# Antibody Fv variants against a Pseudomonadota sulfurtransferase

The binder, an antibody Fv, covered a mostly helical surface of a Pseudomonadota sulfurtransferase, where a tyrosine lay among acidic, basic and nonpolar side chains. All structures and binding effects described here were predicted by computation, not measured.

Target sequence: MALQLDNRTIALDNDGFLRHTDDWTPELAHLIARELVGVELGEDHWPVLTLLRELYFDYDLAPANRQLVKAVRERLGRDKGSSIYLMSLFGGSPAKDAARIAGLPKPPHCL

Starting Fv: VH: QVQLVQSGAEVKKPGASVKVSCKAFGYTFTSSAIHWVRQAPGQGLEWVGWIIIVLGVTNYAQKFQGRVTMTRDTSISTAYMELSRLRSDDTAVYYCARSEIGSMSLDIWGQGTMVTVSS VL: DIQMTQSPSSVSASVGDRVTIACRASESINTNLNWYQQRPGKAPQLLIYAASSLQSGVPSRFSGSGSGTDFTLTINSLQPEDFATYYCQQGKGGRMTFGGGTKLEIK

This is the structural model for those sequences.
């Protein structure tokens, strides 16, 4: 599948994940969030997206939901380190949808 | 004030195992990854692997896969590296070093632990 | 793994000289390149991170530049305490490799 961003065609796989990680921009993240996830990105989303990108591009880690909860708890505090908080930001499949918005591959075991 | 303090020097025979400890002071241990880097006498730096402390997730250099295990105990802010089936070319100073999660720069280093493997 | 080629392997220089050390990656690492100083008998210390950002407490005579595959560390107005071995390091893709080191000696 594909998305249009300005004068660019952005290639996605059949599950809505970015095919070429170098295509990712903050503007593309907003587009993916709106069109594929049904979420408007606000200031509370970006710390989680940044953490996901850091874990993946520095440590080659696409965290499953439990791992994401632990990492968010440590980076952002106990109040934000819960499945309920992440679901409030990203919906019912928060690790998967956050990874989609962050331009990462599909997390293991989210299926 | 921020520092990593390692266990003392070890002398081992070929075929044995060694476990080196690295205790963190002055920062939140679970906010970091610990890397292990070794340096043979007169040689350069060689990355062994890392552990993300809060997650317990590890990654090892291919050369050490199957011989190294990295663990941590968050209750005492201590990381460990165990290297098994030692051979003479494992003789080196072993450093632990910290990075923040989301970084691969090593901003705090332990003092090093000399491991000597001799027959 | 990404190979890091560091040159020269050694350099002799005098106090006050300008020294440049090169580091080349076998594939693009964007700006994911760090520089370390190691004095004899001591642990390495971080000098430069993200190719060009100066670590806190490091003198401004140190600078880093480059992106992609080619990187340099420059020391302006060399001081006696700068005689050490220097290493570059890449951190892309969850793995880490170091350059072979450059020993900086007093002439």
């Amino acid at each position: 599948m594909a998305l249009q961003l300005d004068n660019r065609t952005i290639a996605l796989d059949n599950d809505g994940f970015l095919r070429h990680t170098d295509d990712w921009t903050p503007e593309l993240a907003h587009l993916i969030a709106r069109e594929l996830v049904g979420v408007e990105l606000g200031e509370d989303h970006w710390p989680v997206l940044t953490l996901l990108r850091e874990l993946y591009f520095d440590y080659d880690l696409a965290p499953a939901n439990r791992q994401l909860v632990k990492a968010v708890r440590e980076r952002l505090g106990r109040d934000k380190g819960s499945s309920i908080y992440l679901m409030s930001l990203f919906g019912g499949s928060p690790a998967k949808d956050a990874a989609r918005i962050a331009g990462l591959p599909k997390p293991p075991h989210c299926l | 004030q921020v520092q990593l303090v390692q266990s003392g020097a070890e002398v081992k025979k070929p075929g044995a195992s060694v476990k080196v400890s690295c205790k963190a002071f002055g920062y939140t241990f679970t906010s970091s990854a610990i890397h292990w880097v070794r340096q043979a006498p007169g040689q350069g730096l060689e990355w062994v692997g890392w552990i993300i402390i809060v997650l317990g997730v590890t990654n090892y250099a291919q050369k050490f896969q199957g011989r190294v295990t990295m663990t941590r105990d968050t209750s005492i802010s201590t990381a460990y590296m165990e290297l098994s089936r030692l051979r003479s070319d494992d003789t080196a100073v072993y450093y632990c070093a910290r990075s923040e999660i989301g970084s691969m720069s090593l901003d705090i280093w332990g003092q090093g632990t000399m491991v000597t493997v001799s027959s | 793994d990404i190979q890091m080629t560091q040159s020269p392997s050694s350099v002799s220089a005098s106090v006050g000289d300008r020294v440049t050390i090169a580091c080349r990656a076998s594939e693009s690492i964007n700006t994911n390149l760090n520089w370390y100083q190691q004095r004899p008998g001591k642990a390495p210390q971080l000098l430069i991170y993200a190719a060009s950002s100066l670590q806190s407490g490091v003198p401004s005579r140190f600078s880093g530049s480059g992106s992609g595959t080619d990187f340099t560390l420059t020391i302006n107005s060399l001081q006696p305490e700068d005689f050490a071995t220097y290493y570059c390091q890449q951190g892309k893709g969850g793995r880490m490799t170091f350059g072979g080191g450059t020993k900086l000696e007093i002439k």

Numbering runs sequentially along each chain. Binder residues carry the prefix VH or VL, and target residues carry none.

In the starting model, VH A33, VH W50, VH I52 and VH M104 packed around Y59, which also formed hydrogen bonds with VH H35, VH S99 and the VH S103 backbone. CDR-L3 paired with the backbone of F57 and D58, while the VH loops reached Q67, K70, E74 and R75. Each variant was built on and compared with the baseline, the best design up to that point.

## 1. VH T30A + VL G91F + VL G94P

In predicted binding, this combination was a step backward from the baseline. VH T30 had hydrogen-bonded to E74, while VL G91 had grazed D58 and VL G94 had paired with its backbone. The variant could not be placed reliably. Alanine lacks a hydroxyl and proline a backbone NH, but no substitution was isolated.

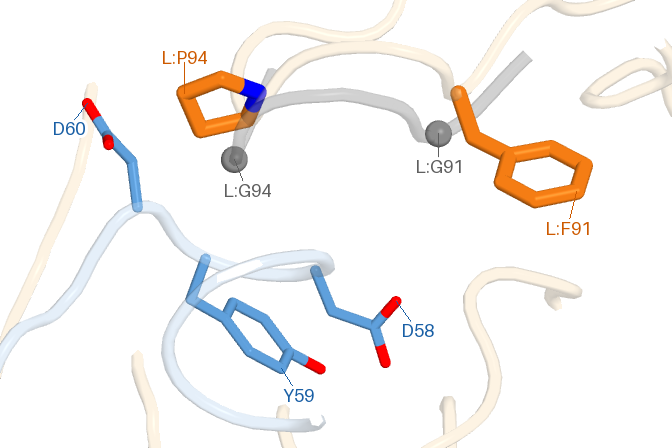
VL G94P and VL G91F near D58, Y59 and D60, with old side chains gray, new ones orange and target residues blue. Here and below, any dashes link polar atoms that lie close in one sampled model; some don't hold up in repeat predictions, and the text doesn't count them.

## 2. VH T30H

The VH T30H variant was predicted to bind less strongly than the baseline. Its position on the target was uncertain, but the bulkier histidine ring may have failed to reproduce the threonine's hydrogen bond from CDR-H1 to E74.

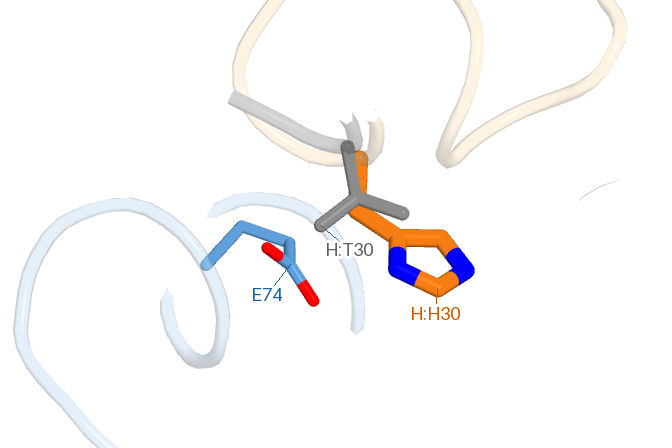
VH T30H beside E74.

## 3. VH I101L

With VH I101L, the modelled hold on the target was essentially unchanged, and the baseline was kept. This CDR-H3 residue exchanged a backbone hydrogen bond to R75 for packing against Y59. VH V54 took over from VH S31 in contacting E74, and VL G93 lost its bond to F57. Gains and losses apparently balanced.

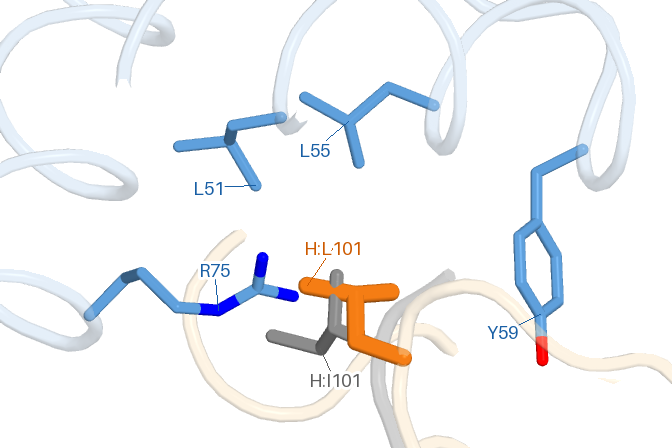
VH I101L among L51, L55, Y59 and R75.

## 4. VH G56D + VH M104L

For computed binding, VH G56D + VH M104L was a setback. VH G56 in CDR-H2 had made no consistent contact, whereas VH M104 in CDR-H3 had rested against D58 and Y59. No dependable complex emerged. Branched leucine may have fitted less well than flexible methionine, although the two substitutions were not separated.

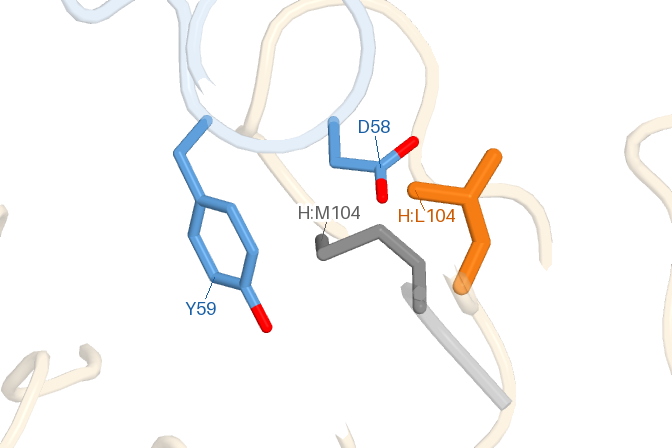
VH M104L beside D58 and Y59.

## 5. VL K92R

The VL K92R variant was predicted to bind far more strongly and became the baseline. In CDR-L3, lysine had brushed F57, and arginine brushed both F57 and D58. Elsewhere, VH H35 gained packing against Y59 and VH V54 against K70 and E74, while VH S31 lost its contacts with E74. Arginine's broad guanidinium group suits an acidic neighbor, but such light contact suggested that the benefit was partly indirect.

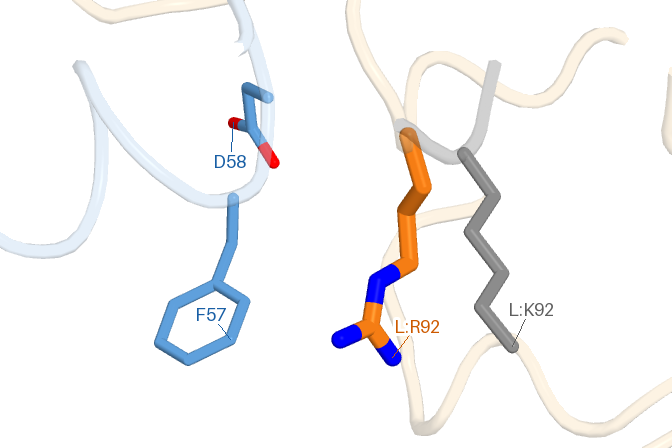
VL K92R near F57 and D58.

## 6. VH L55W + VL R92K + VL G94N

In this variant, the expected hold on the target was much weaker. VH L55 in CDR-H2 had packed against Q67 and K70, and VL G94 had bonded to the D58 backbone; the new contacts could not be assigned. Reverting VL R92 probably contributed, given variant 5, and the two larger side chains may have added crowding.

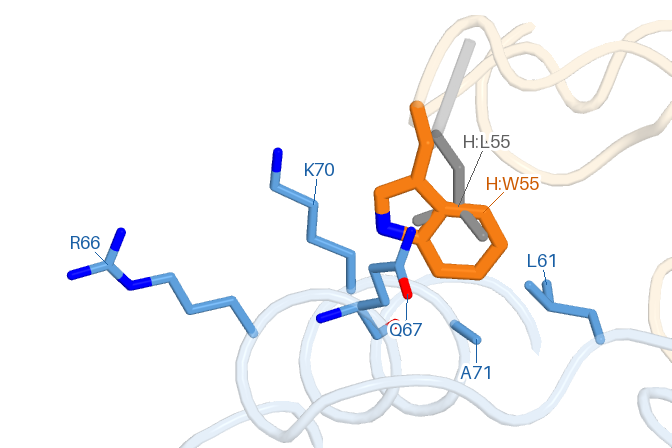
VH L55W, overlaid on the earlier design's pose, near L61, Q67, K70 and A71.

## 7. VH M104V + VL G93H + VL G94F

In predicted binding, these substitutions were a large step backward. They shortened the side chain lying against D58 and Y59 and replaced both glycines that paired with the F57 and D58 backbone. No reliable binding geometry was found. Bulky rings could have blocked that close approach, although lost methionine packing was also plausible.

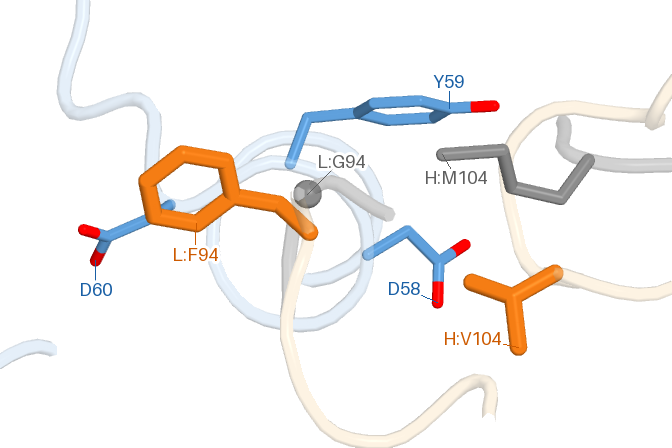
VL G94F and VH M104V near D58, Y59 and D60.

## 8. VL G91A

The VL G91A variant was computed to bind far less strongly than the baseline. Alanine grazed D58 just as glycine had. However, VH H35 lost its hydrogen bond and packing with Y59, and VL N32 lost a hydrogen bond to D58, while the VH S103 backbone gained one to D58. A single added methyl group seemed to have disturbed the arrangement around Y59.

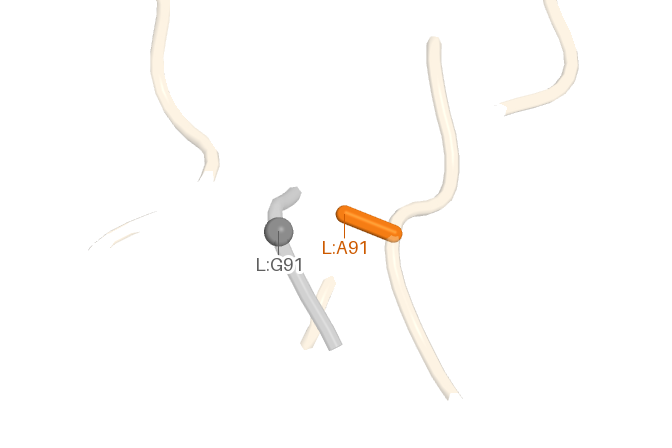
VL G91A, with no target residue close enough to be drawn.

## 9. VH M104G + VL G93D

With VH M104G + VL G93D, the modelled grip was much weaker. Glycine removed the side chain that had covered D58 and Y59, and aspartate replaced the backbone partner of F57. The complex was poorly defined, so a packing void and repulsion from acidic D58 both remained possibilities.

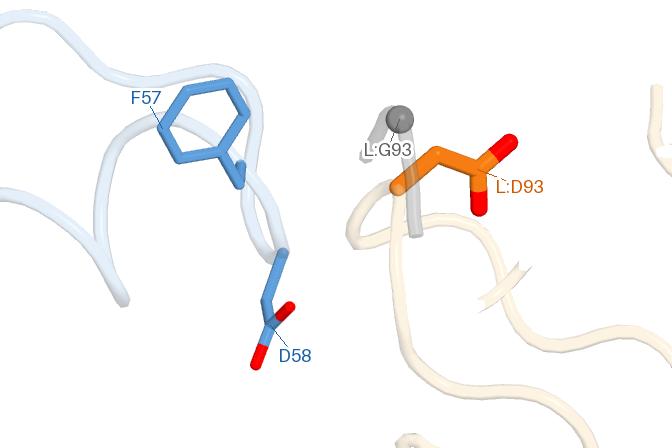
VL G93D, overlaid on the earlier design's pose, beside F57 and D58.

## 10. VH I101M + VL N32S

For predicted binding, VH I101M + VL N32S was an improvement, and both substitutions entered the baseline. Methionine kept the backbone hydrogen bond to R75 and added packing against A71. In CDR-L1, serine only skimmed D58, where asparagine had formed a hydrogen bond. The added nonpolar contact may have helped, but neither substitution was tested alone.

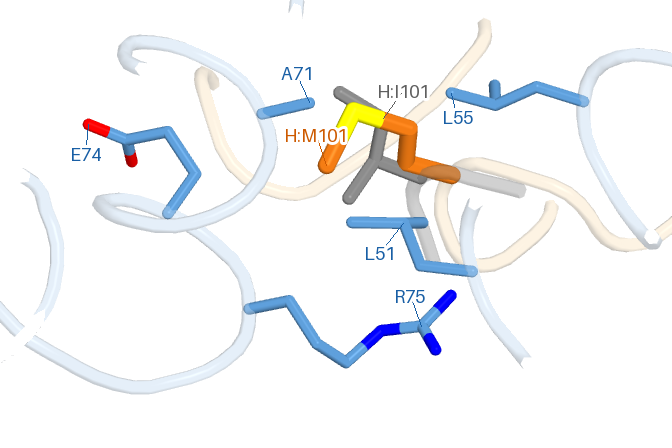
VH I101M among L51, L55, A71, E74 and R75.

## 11. VH V57A + VH S103T

The VH V57A + VH S103T variant was expected to bind far less strongly than the baseline. Alanine gave up a marginal CDR-H2 contact with Q67, and threonine preserved the CDR-H3 backbone hydrogen bond to Y59. These small differences did not explain the result.

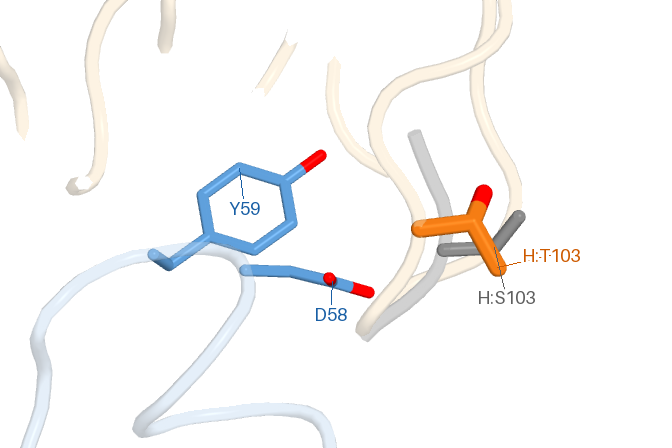
VH S103T beside D58 and Y59.

## 12. VH G56D + VH S99A + VH M101I

In this variant, the computed hold was stronger, and all three substitutions were carried forward. The restored VH I101 retained the A71 contact and the backbone bond to R75, and also packed against R75. VH S31 regained its backbone bond to E74. VH A99 gave up serine's hydrogen bond and merely grazed Y59, while VH D56, like glycine before it, had no stable partner. Closer packing along the helix bearing R75 may have outweighed the lost bond, although no single substitution could be credited.

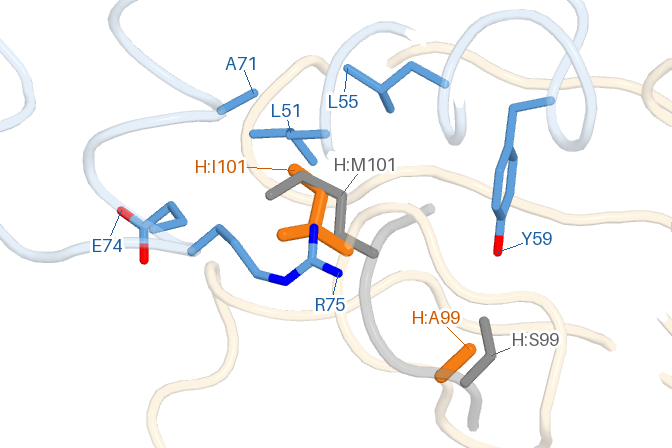
VH M101I and VH S99A with target residues including Y59, A71 and R75.

## 13. VH I101G + VH M104L

In modelled binding, VH I101G + VH M104L was a major setback. Glycine removed the side chain that had leaned on A71 and R75, and leucine reshaped the one against D58 and Y59. The Fv could not be positioned with confidence, but CDR-H3 plausibly lost packing at both sites.

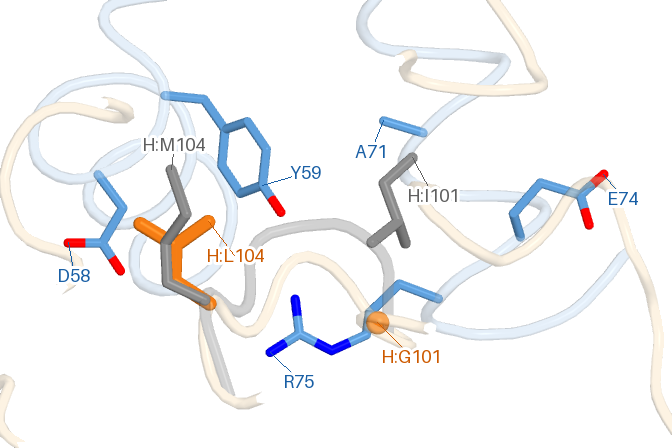
VH I101G and VH M104L, overlaid on the earlier design's pose, near D58, Y59, A71 and R75.

## 14. VH I101Y + VL G94E

The VH I101Y + VL G94E variant was predicted to bind much more weakly than the baseline. Its contacts were uncertain. Tyrosine may have been too large for isoleucine's place against A71 and R75, and glutamate may have been repelled by D58, whose backbone the glycine had engaged.

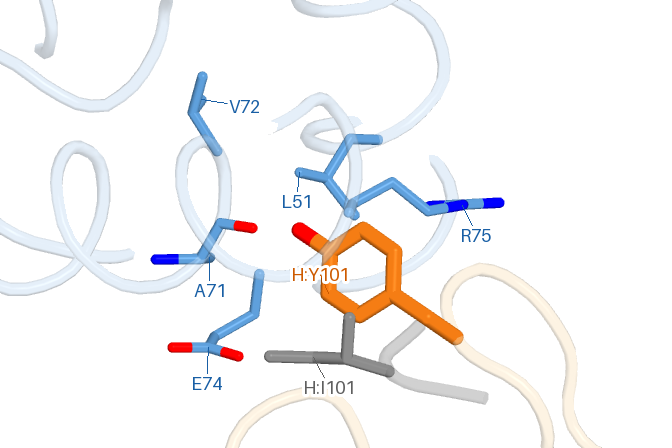
VH I101Y, overlaid on the earlier design's pose, near L51, A71, V72 and R75.

## 15. VH M104A + VL G91R + VL R92K

With these substitutions, the predicted hold was far weaker. VL R91 formed a salt bridge with D58, which glycine had only grazed. However, VH A104 scarcely reached D58 and Y59, and VL K92 lost arginine's light contact with D58. Packing of VH H35 against Y59 and VH I101 against R75 also disappeared. The new charge pair apparently could not offset these losses.

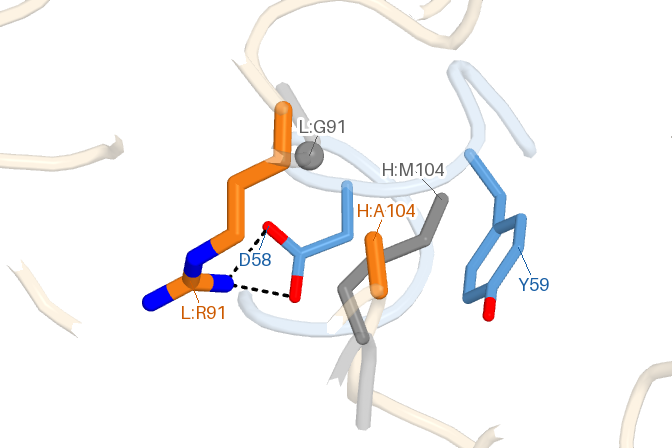
VH M104A and VL G91R beside D58 and Y59.

## The resulting design and the target's preferences

Variant 12 was the best overall and was predicted to bind far more strongly than the starting Fv. It differed from the start by VH G56D + VH S99A + VL N32S + VL K92R, and its interface was modelled with confidence.

Final Fv: VH: QVQLVQSGAEVKKPGASVKVSCKAFGYTFTSSAIHWVRQAPGQGLEWVGWIIIVLDVTNYAQKFQGRVTMTRDTSISTAYMELSRLRSDDTAVYYCARAEIGSMSLDIWGQGTMVTVSS VL: DIQMTQSPSSVSASVGDRVTIACRASESINTSLNWYQQRPGKAPQLLIYAASSLQSGVPSRFSGSGSGTDFTLTINSLQPEDFATYYCQQGRGGRMTFGGGTKLEIK

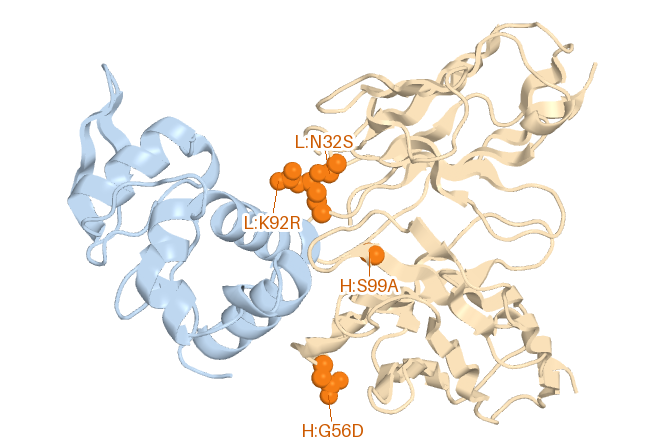
The final complex, with the target pale blue, the binder pale orange and side chains that differ from the start as orange spheres.

The predictions favored enclosing Y59 with nonpolar and aromatic side chains (VH A33, VH W50, VH I52 and VH M104), supported by hydrogen bonds from VH H35 and the VH S103 backbone. Beside F57 and D58, they favored arginine over lysine at VL position 92, glycine at VL position 91, and backbone pairing through VL G93 and VL G94.

Along the stretch from Q67 to R75, the preferred design used aliphatic packing from VH V54, VH L55 and VH I101, with leucine or methionine also tolerated at the last position. Hydrogen bonds from VH T30 and the VH S31 backbone to E74, and a salt bridge from VH E100 to R75, completed the interface.

The predictions disfavored histidine at VH position 30 and even alanine at VL position 91. Every variant replacing VH M104, VL G93 or VL G94 also fared worse, as did those with glycine or tyrosine at VH position 101, although these substitutions were only tested in combination. Overall, the models favored medium-sized nonpolar side chains against the helices and a glycine-rich CDR-L3 without added bulk or negative charge at its glycine positions.